Shaping a nanobody against an RsmF C-terminal domain protein

The target is an RsmF rRNA methyltransferase first C-terminal domain-containing protein from Lactobacillaceae: EQLELWQAFSQELVGTDLFASADLKLVGDYLYYSPKTWPRLANLRYLRPGLLLGVFKKKRFEPSYTLALALKPSQVKRVLAVSESEWENYVKGNVLTTVSSQKNGWYLLTCQQKGFAFGKKVNQQIKNFFPKALRFY

The starting binder is a 119-residue nanobody: QVQLVESGGGLVQAGGSLRLSCGASGTAPYHFSTGWYRQASGKQRELVASIWPDPMSFYADSVKGRFTISRDNAKNTVYLQMNSLKPEDTAVYYCKAIQVLWYPRITYWGQGTQVTVSS

Folding the sequences together gives this model.
């Protein structure tokens, strides 16, 4: 059930098996990627429980900001580029307007070809999921 | 345990420059988003500049073109280069870091460093 929600999200977003199922760990509603072989530098990153991929909410998966930083835009099928002005508005917590005809759903948002967050496109809006704890304003 | 230490403050004449440093013990700075705040006497603390792991830096309008935020991953340090300083820049400058790559996300503050710009 929850695994199926992750698999659906992952298939739509990247289309490949970037995060092997054997390396996934569920802690409460939070899904982590925790590979058996940790690089030496990664010991500081993976003390517990690993790289946060997202959280399961009522019948849906909500991806984390941490996942957005971990992905390269070239690995992602569903990308929406935004201007610097739109980036500023998004990290302040505002909803964005888009004229894109792409399908509704989750997108990696990019500015100047760099991924910075996820947003959920609903028709001509990009709903804001930027974490309040990460806002500097 | 991460500890932030600011340095580089001091007294400088108007038009001068200072370089503030925010060092982080125990982890590399690219695992943090870092922001510089300032608080002038009797005023509220305000965001001056921030640098994100990827992509961009932000600057308050009052400092654009004069201040530059940067990161040196080898020294585990975030810098604020302050040029063309004005008396209005006089304040205690604080760095704030937010751990972004790991859960839980924890916010850290430095103790502050005084910058005084005389005319």
């Amino acid at each position: 059930e929850q695994l199926e929600l992750w698999q659906a999200f992952s298939q739509e977003l990247v289309g490949t098996d970037l995060f092997a199922s054997a390396d996934l760990k569920l802690v409460g509603d939070y899904l982590y990627y925790s590979p058996k072989t940790w690089p030496r530098l990664a010991n500081l990153r993976y003390l517990r429980p690993g790289l946060l991929l997202g959280v399961f909410k009522k019948k849906r998966f909500e991806p984390s900001y941490t996942l957005a930083l971990a992905l390269k835009p070239s690995q992602v099928k569903r990308v929406l580029a935004v201007s610097e002005s739109e980036w500023e508005n998004y990290v302040k917590g505002n909803v964005l307007t888009t004229v894109s005809s792409q399908k509704n759903g989750w997108y990696l948002l990019t500015c100047q070809q760099k991924g910075f967050a996820f947003g959920k496109k609903v028709n001509q809006q990009i709903k804001n999921f930027f974490p309040k704890a990460l806002r500097f304003y | 345990q991460v500890q932030l230490v600011e340095s580089g403050g001091g007294l400088v004449q108007a038009g001068g420059s200072l370089r503030l440093s925010c060092g982080a013990s125990g982890t590399a700075p690219y695992h943090f988003s870092t922001g510089w705040y300032r608080q002038a006497s009797g005023k509220q603390r305000e965001l001056v500049a921030s640098i994100w792991p990827d992509p961009m830096s932000f600057y308050a309008d009052s400092v654009k073109g004069r201040f530059t935020i940067s990161r040196d991953n080898a020294k585990n340090t975030v810098y604020l280069q302050m040029n063309s300083l004005k008396p209005e820049d006089t304040a205690v400058y604080y760095c704030k870091a937010i751990q972004v790559l790991w859960y839980p996300r924890i916010t850290y503050w430095g103790q502050g460093t005084q910058v005084t710009v005389s005319s």

The site includes the target's aromatic residues Y65, W87, F116, F130, F136 and Y137, several leucines, and polar residues such as T66 and E88. Numbering runs sequentially along each chain and follows no antibody scheme. Every structure and outcome here comes from computation, with nothing measured at the bench.

Q: If the starting design acquires M56L in CDR2 and K96R in CDR3, which way does predicted binding move? Neither residue has assignable contacts, since the starting nanobody cannot be placed reliably.

A: Downward, most likely. The variant cannot be placed either, so no contacts explain the drop. The starting design remains the current lead.

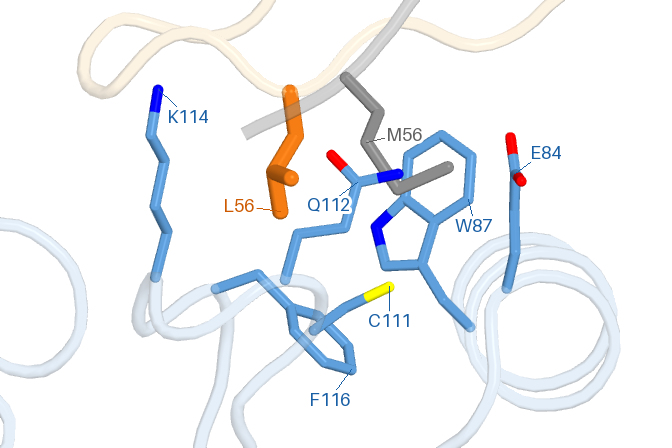
M56L near target W87, C111 and F116, with the old side chain gray, the new one orange and target residues blue. Here and below, any dashes link polar atoms that lie close in one sampled model; a bond that most other predictions lack is treated as absent in the text.

Q: Do W52Y and F58I, both in CDR2 of this unplaced nanobody, do anything to predicted binding?

A: Yes, they strengthen it, and both are kept. The nanobody now settles into a defined position, with Y52 against target F130 and F136, and I58 against target W87 and E88. Smaller side chains may fit this aromatic surface better, though neither mutation can be credited alone.

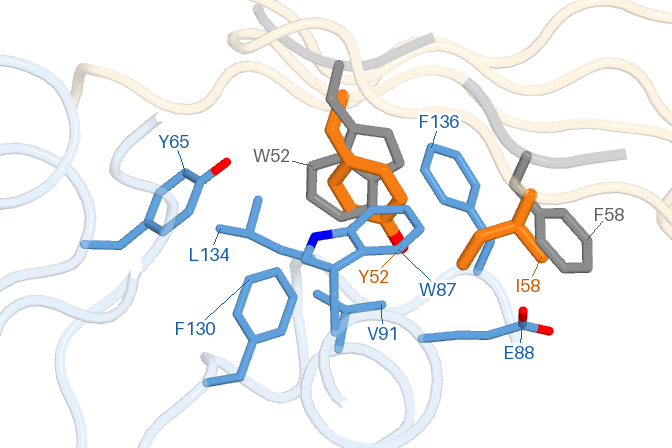
W52Y and F58I with target W87, E88, F130 and F136.

Q: Binder D54 in CDR2 rests against target L69 and F116. What does D54N do to the modelled interaction?

A: It tightens it, and N54 joins the current lead. It still touches F116, while binder M56 gains target E84 and binder W102 gains target L47. Asparagine keeps roughly the same shape without the charge, which probably makes it cheaper to bury beside nonpolar residues.

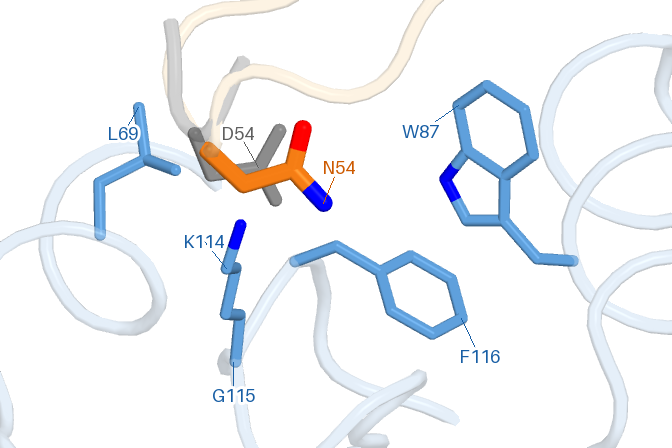
D54N with target L69, G115 and F116.

Q: Binder Y103 in CDR3 touches target Y30 and L52. Is the Y103P variant predicted to be a stronger binder than the current lead, or a weaker one?

A: Neither; it comes out about equal and is not adopted. Proline keeps only L52. Binder V100 loses its backbone hydrogen bond to target T66, and W102 leaves target L47, but binder H31 gains a hydrogen bond to the target's N43 backbone, and M56 reaches target Q112. These changes may cancel.

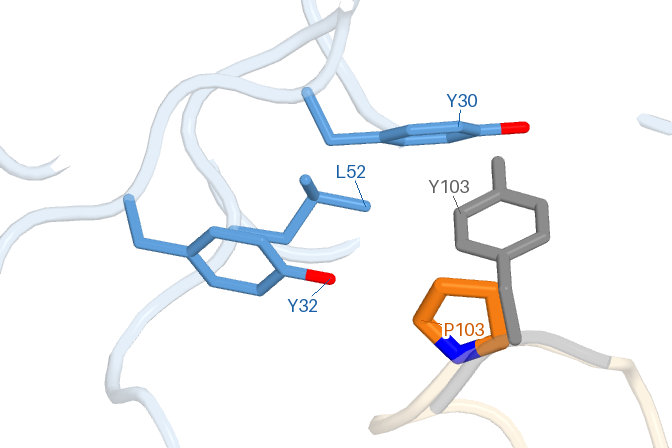
Y103P with target Y30, Y32 and L52.

Q: Binder M56 lies against target E84, W87 and C111. Is the M56N variant predicted to bind more strongly?

A: No, it appears to bind more weakly, so methionine stays. N56 reaches only W87. A short polar side chain probably covers this patch poorly, even though binder N54 gains a hydrogen bond to the target's G115 backbone.

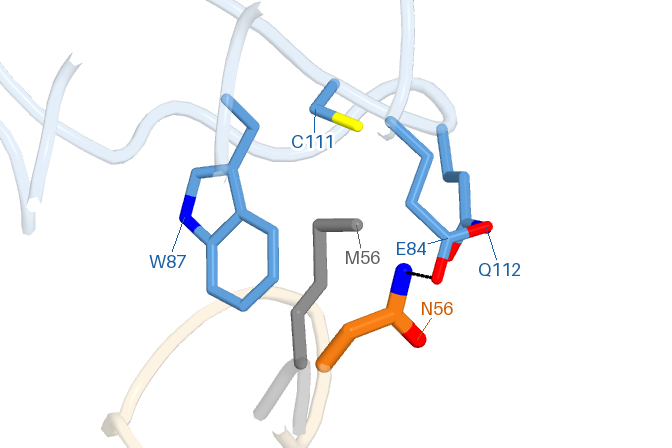
M56N with target E84, W87 and C111.

Q: Suppose the current lead takes M56L instead, at that same patch. Where does predicted binding go?

A: Probably nowhere, and M56 is retained. Leucine touches target W87, C111, Q112, K114 and F116, and the hydrogen bond to G115 appears again, but CDR1 and CDR3 lose contacts. Leucine seems an adequate hydrophobic substitute here.

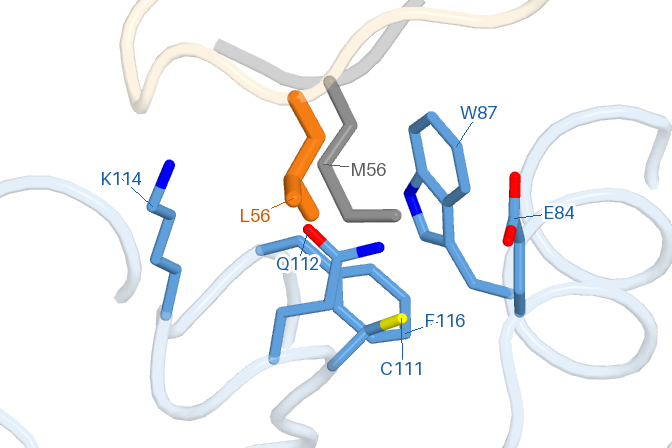
M56L with target W87, C111, Q112, K114 and F116.

Q: Binder Y30 in CDR1 leans on target R45, while L101 in CDR3 only grazes target R45 and T66. Do Y30I and L101Y change predicted binding at all?

A: Yes, they strengthen it, and this design becomes the current lead. I30 makes no lasting contact, whereas Y101 spreads across target L44, L47, L51, T66 and L69. The ring plausibly fills a leucine-lined hollow, outweighing losses elsewhere that include binder V100's hydrogen bond, although the two mutations are not tested separately.

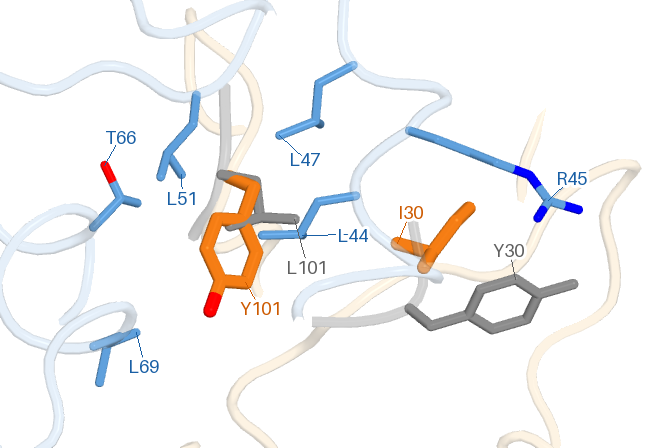
L101Y and Y30I with target L44, R45, L47, L51, T66 and L69.

Q: In CDR3, I98 touches target L134 and F136, while P104 has no stable partner. Are I98V and P104E bad news for predicted binding?

A: Yes, it suffers badly, and both are dropped. V98 keeps the same partners and E104 finds none, but binder Y101 loses target L51 and T66, and Y103 loses target L52. Removing proline may loosen the loop, though the shorter valine could also contribute.

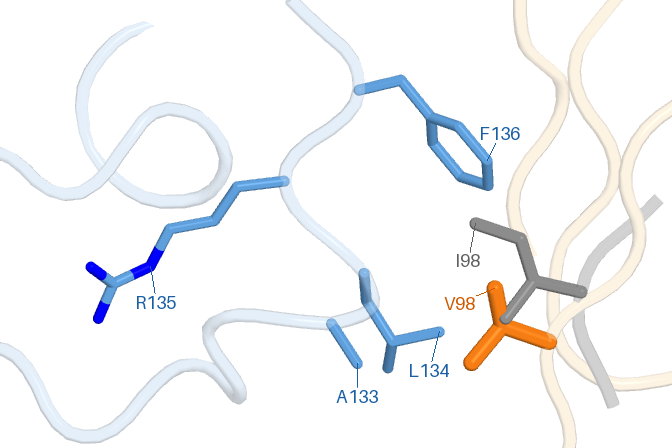
I98V with target L134 and F136.

Q: Binder V100 in CDR3 sits against target Y65. What does V100L do to the computed interaction?

A: It loosens it greatly, so valine stays. Leucine adds target L134, and binder Y52 and N54 gain hydrogen bonds to the target backbone, yet neighbouring Y101 loses target L44 and L51. The extra bulk may push that tyrosine partly out of its hollow.

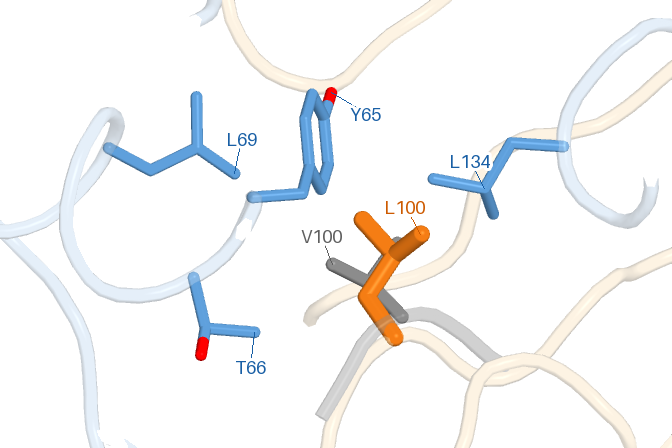
V100L with target Y65, T66 and L134.

Q: Binder K96 lies against target F136. Should we expect K96R to make a stronger binder or a weaker one?

A: Neither; predicted binding is equivalent, and lysine is kept. Arginine also contacts F136, suggesting that either long, positively charged side chain serves.

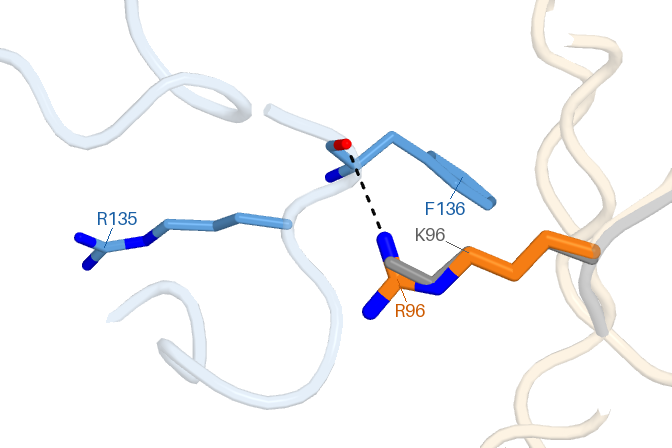
K96R with target R135 and F136.

Q: In CDR1, A28 has no lasting contact and T34 just brushes target F136. Is a design with A28I and T34M predicted to bind more strongly?

A: No, it appears far weaker and is set aside. Neither larger side chain gains a partner. Binder Y52 adds a hydrogen bond to the target's L134 backbone and Y101 loses target L51, changes that hardly explain so large a drop.

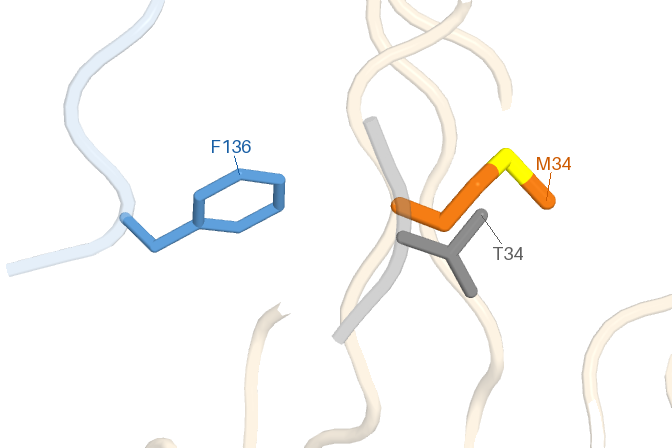
T34M with target F136.

Q: Binder Y103 now touches only target L52. If the current lead, which carries Y101, acquires Y103P, which way does predicted binding move?

A: Downward, most likely, so Y103 stays. Proline has no steady contact, and despite gains elsewhere, binder Y101 loses target L44 and L51 while W102 loses target L47. This mutation is neutral in the earlier background, so its cost may come from disturbing a loop that now has Y101 to position.

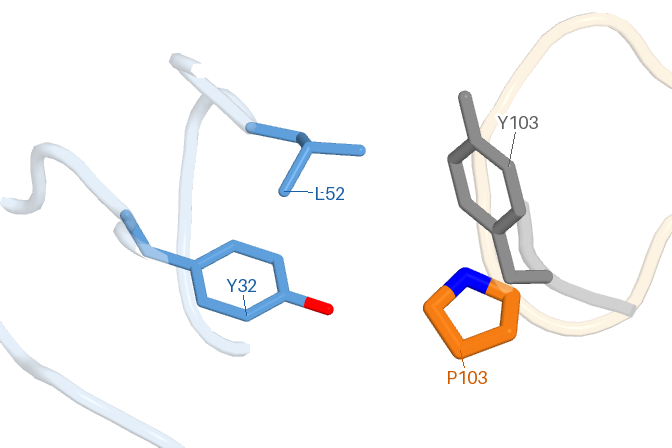
Y103P with target Y32 and L52.

Q: Does T34M alone, at the binder threonine that skims target F136, affect predicted binding?

A: Yes, it weakens it, and T34 is retained. Methionine still only skims F136, and binder M56 regains target E84, so the contacts offer no explanation. The longer side chain might crowd the nanobody's own structure.

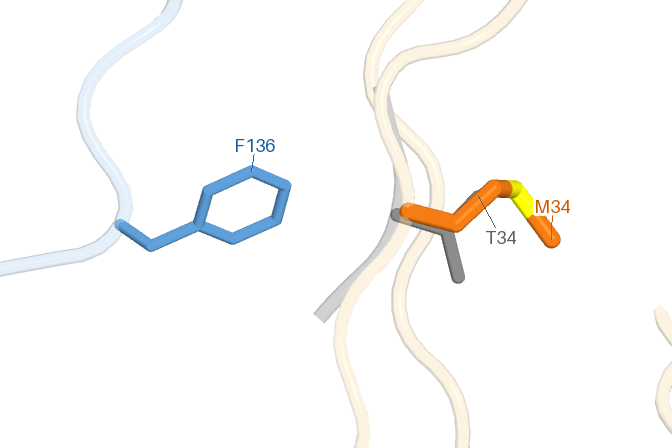
T34M beside target F136.

Q: Binder Y101 occupies the leucine-lined hollow, and R105 in CDR3 touches target P131 and L134. Do Y101R and R105D spell trouble for predicted binding?

A: Yes, it falls sharply, and neither is kept. R101 merely grazes target T66, and D105 target A133. Charge probably suits the hollow poorly, and aspartate lacks arginine's long stem for packing, but the blame cannot be divided.

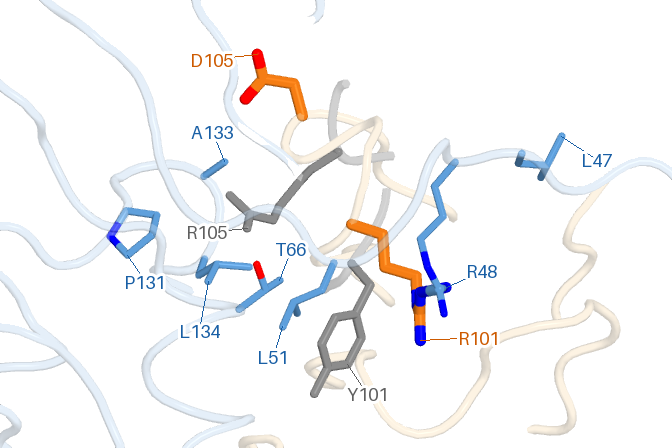
Y101R and R105D with target L47, L51, T66, P131, A133 and L134.

Q: Binder I58 contacts target W87, E88 and Y137, and R105 rests on target P131 and L134. What do I58V and R105I do to the modelled interaction?

A: They loosen it greatly, and the current lead stands. V58 keeps the same partners, but I105 touches only target A133. Although new hydrogen bonds form, binder Y101 again loses target L44 and L51. A shifted CDR3 is a plausible cause, though either mutation could contribute.

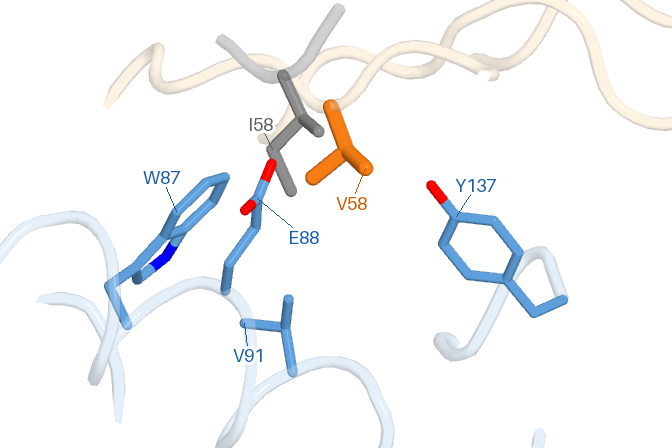
I58V with target W87, E88 and Y137.

Q: Binder Y52 nestles among target W87, V91, F130 and F136, with I58 also against W87. Do Y52L and I58E give a stronger predicted binder or a weaker one?

A: A far weaker one, which is discarded. The nanobody can no longer be placed reliably. Losing a ring and adding a negative charge near target E88 may together undo the fit of CDR2.

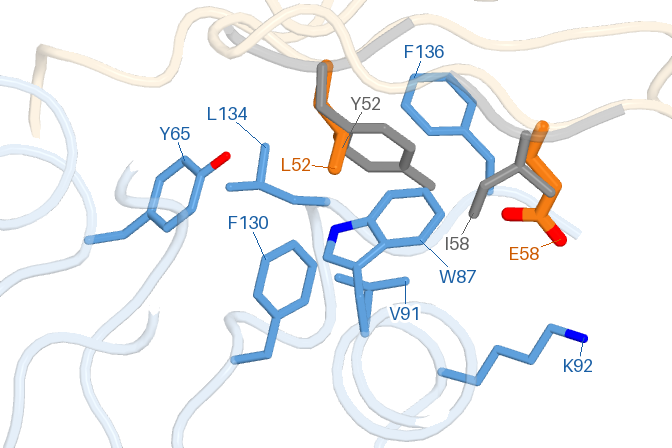
Y52L and I58E with target W87, V91, F130 and F136.

The best design carries Y30I, W52Y, D54N, F58I and L101Y. It is predicted to bind far better than the start, with moderate confidence in its interface.

Its sequence is: QVQLVESGGGLVQAGGSLRLSCGASGTAPIHFSTGWYRQASGKQRELVASIYPNPMSIYADSVKGRFTISRDNAKNTVYLQMNSLKPEDTAVYYCKAIQVYWYPRITYWGQGTQVTVSS

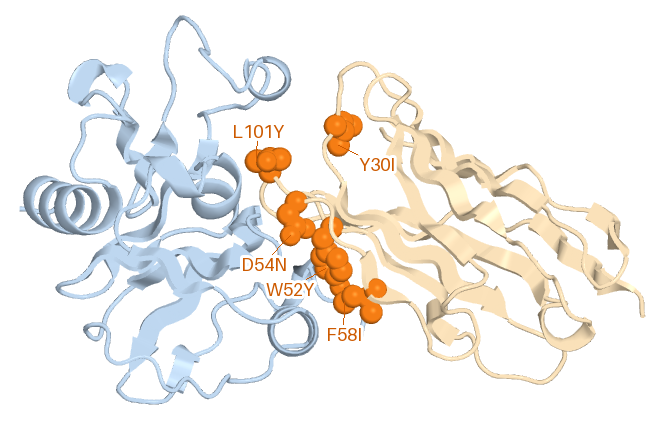
The final complex, with the target pale blue, the binder pale orange and the mutated side chains as orange spheres.

The predictions favor a binder that covers two largely hydrophobic patches. Around target W87, F116 and F136, they favor tyrosine at binder position 52, neutral asparagine at 54, methionine or leucine at 56, and isoleucine at 58. Target F136 is further enclosed by binder I98, lysine or arginine at 96, and framework Y37 and L47. In the hollow around target L44, L47 and L51, they favor tyrosine at 101, apparently supported by binder V100, Y103, P104 and R105.

They disfavor extra bulk at 34 or 100 and a short polar residue at 56, and designs that include a charge at 58 or 101 fare poorly. CDR3 changes that draw Y101 away from its leucines accompany weaker predicted binding, even when new contacts appear elsewhere.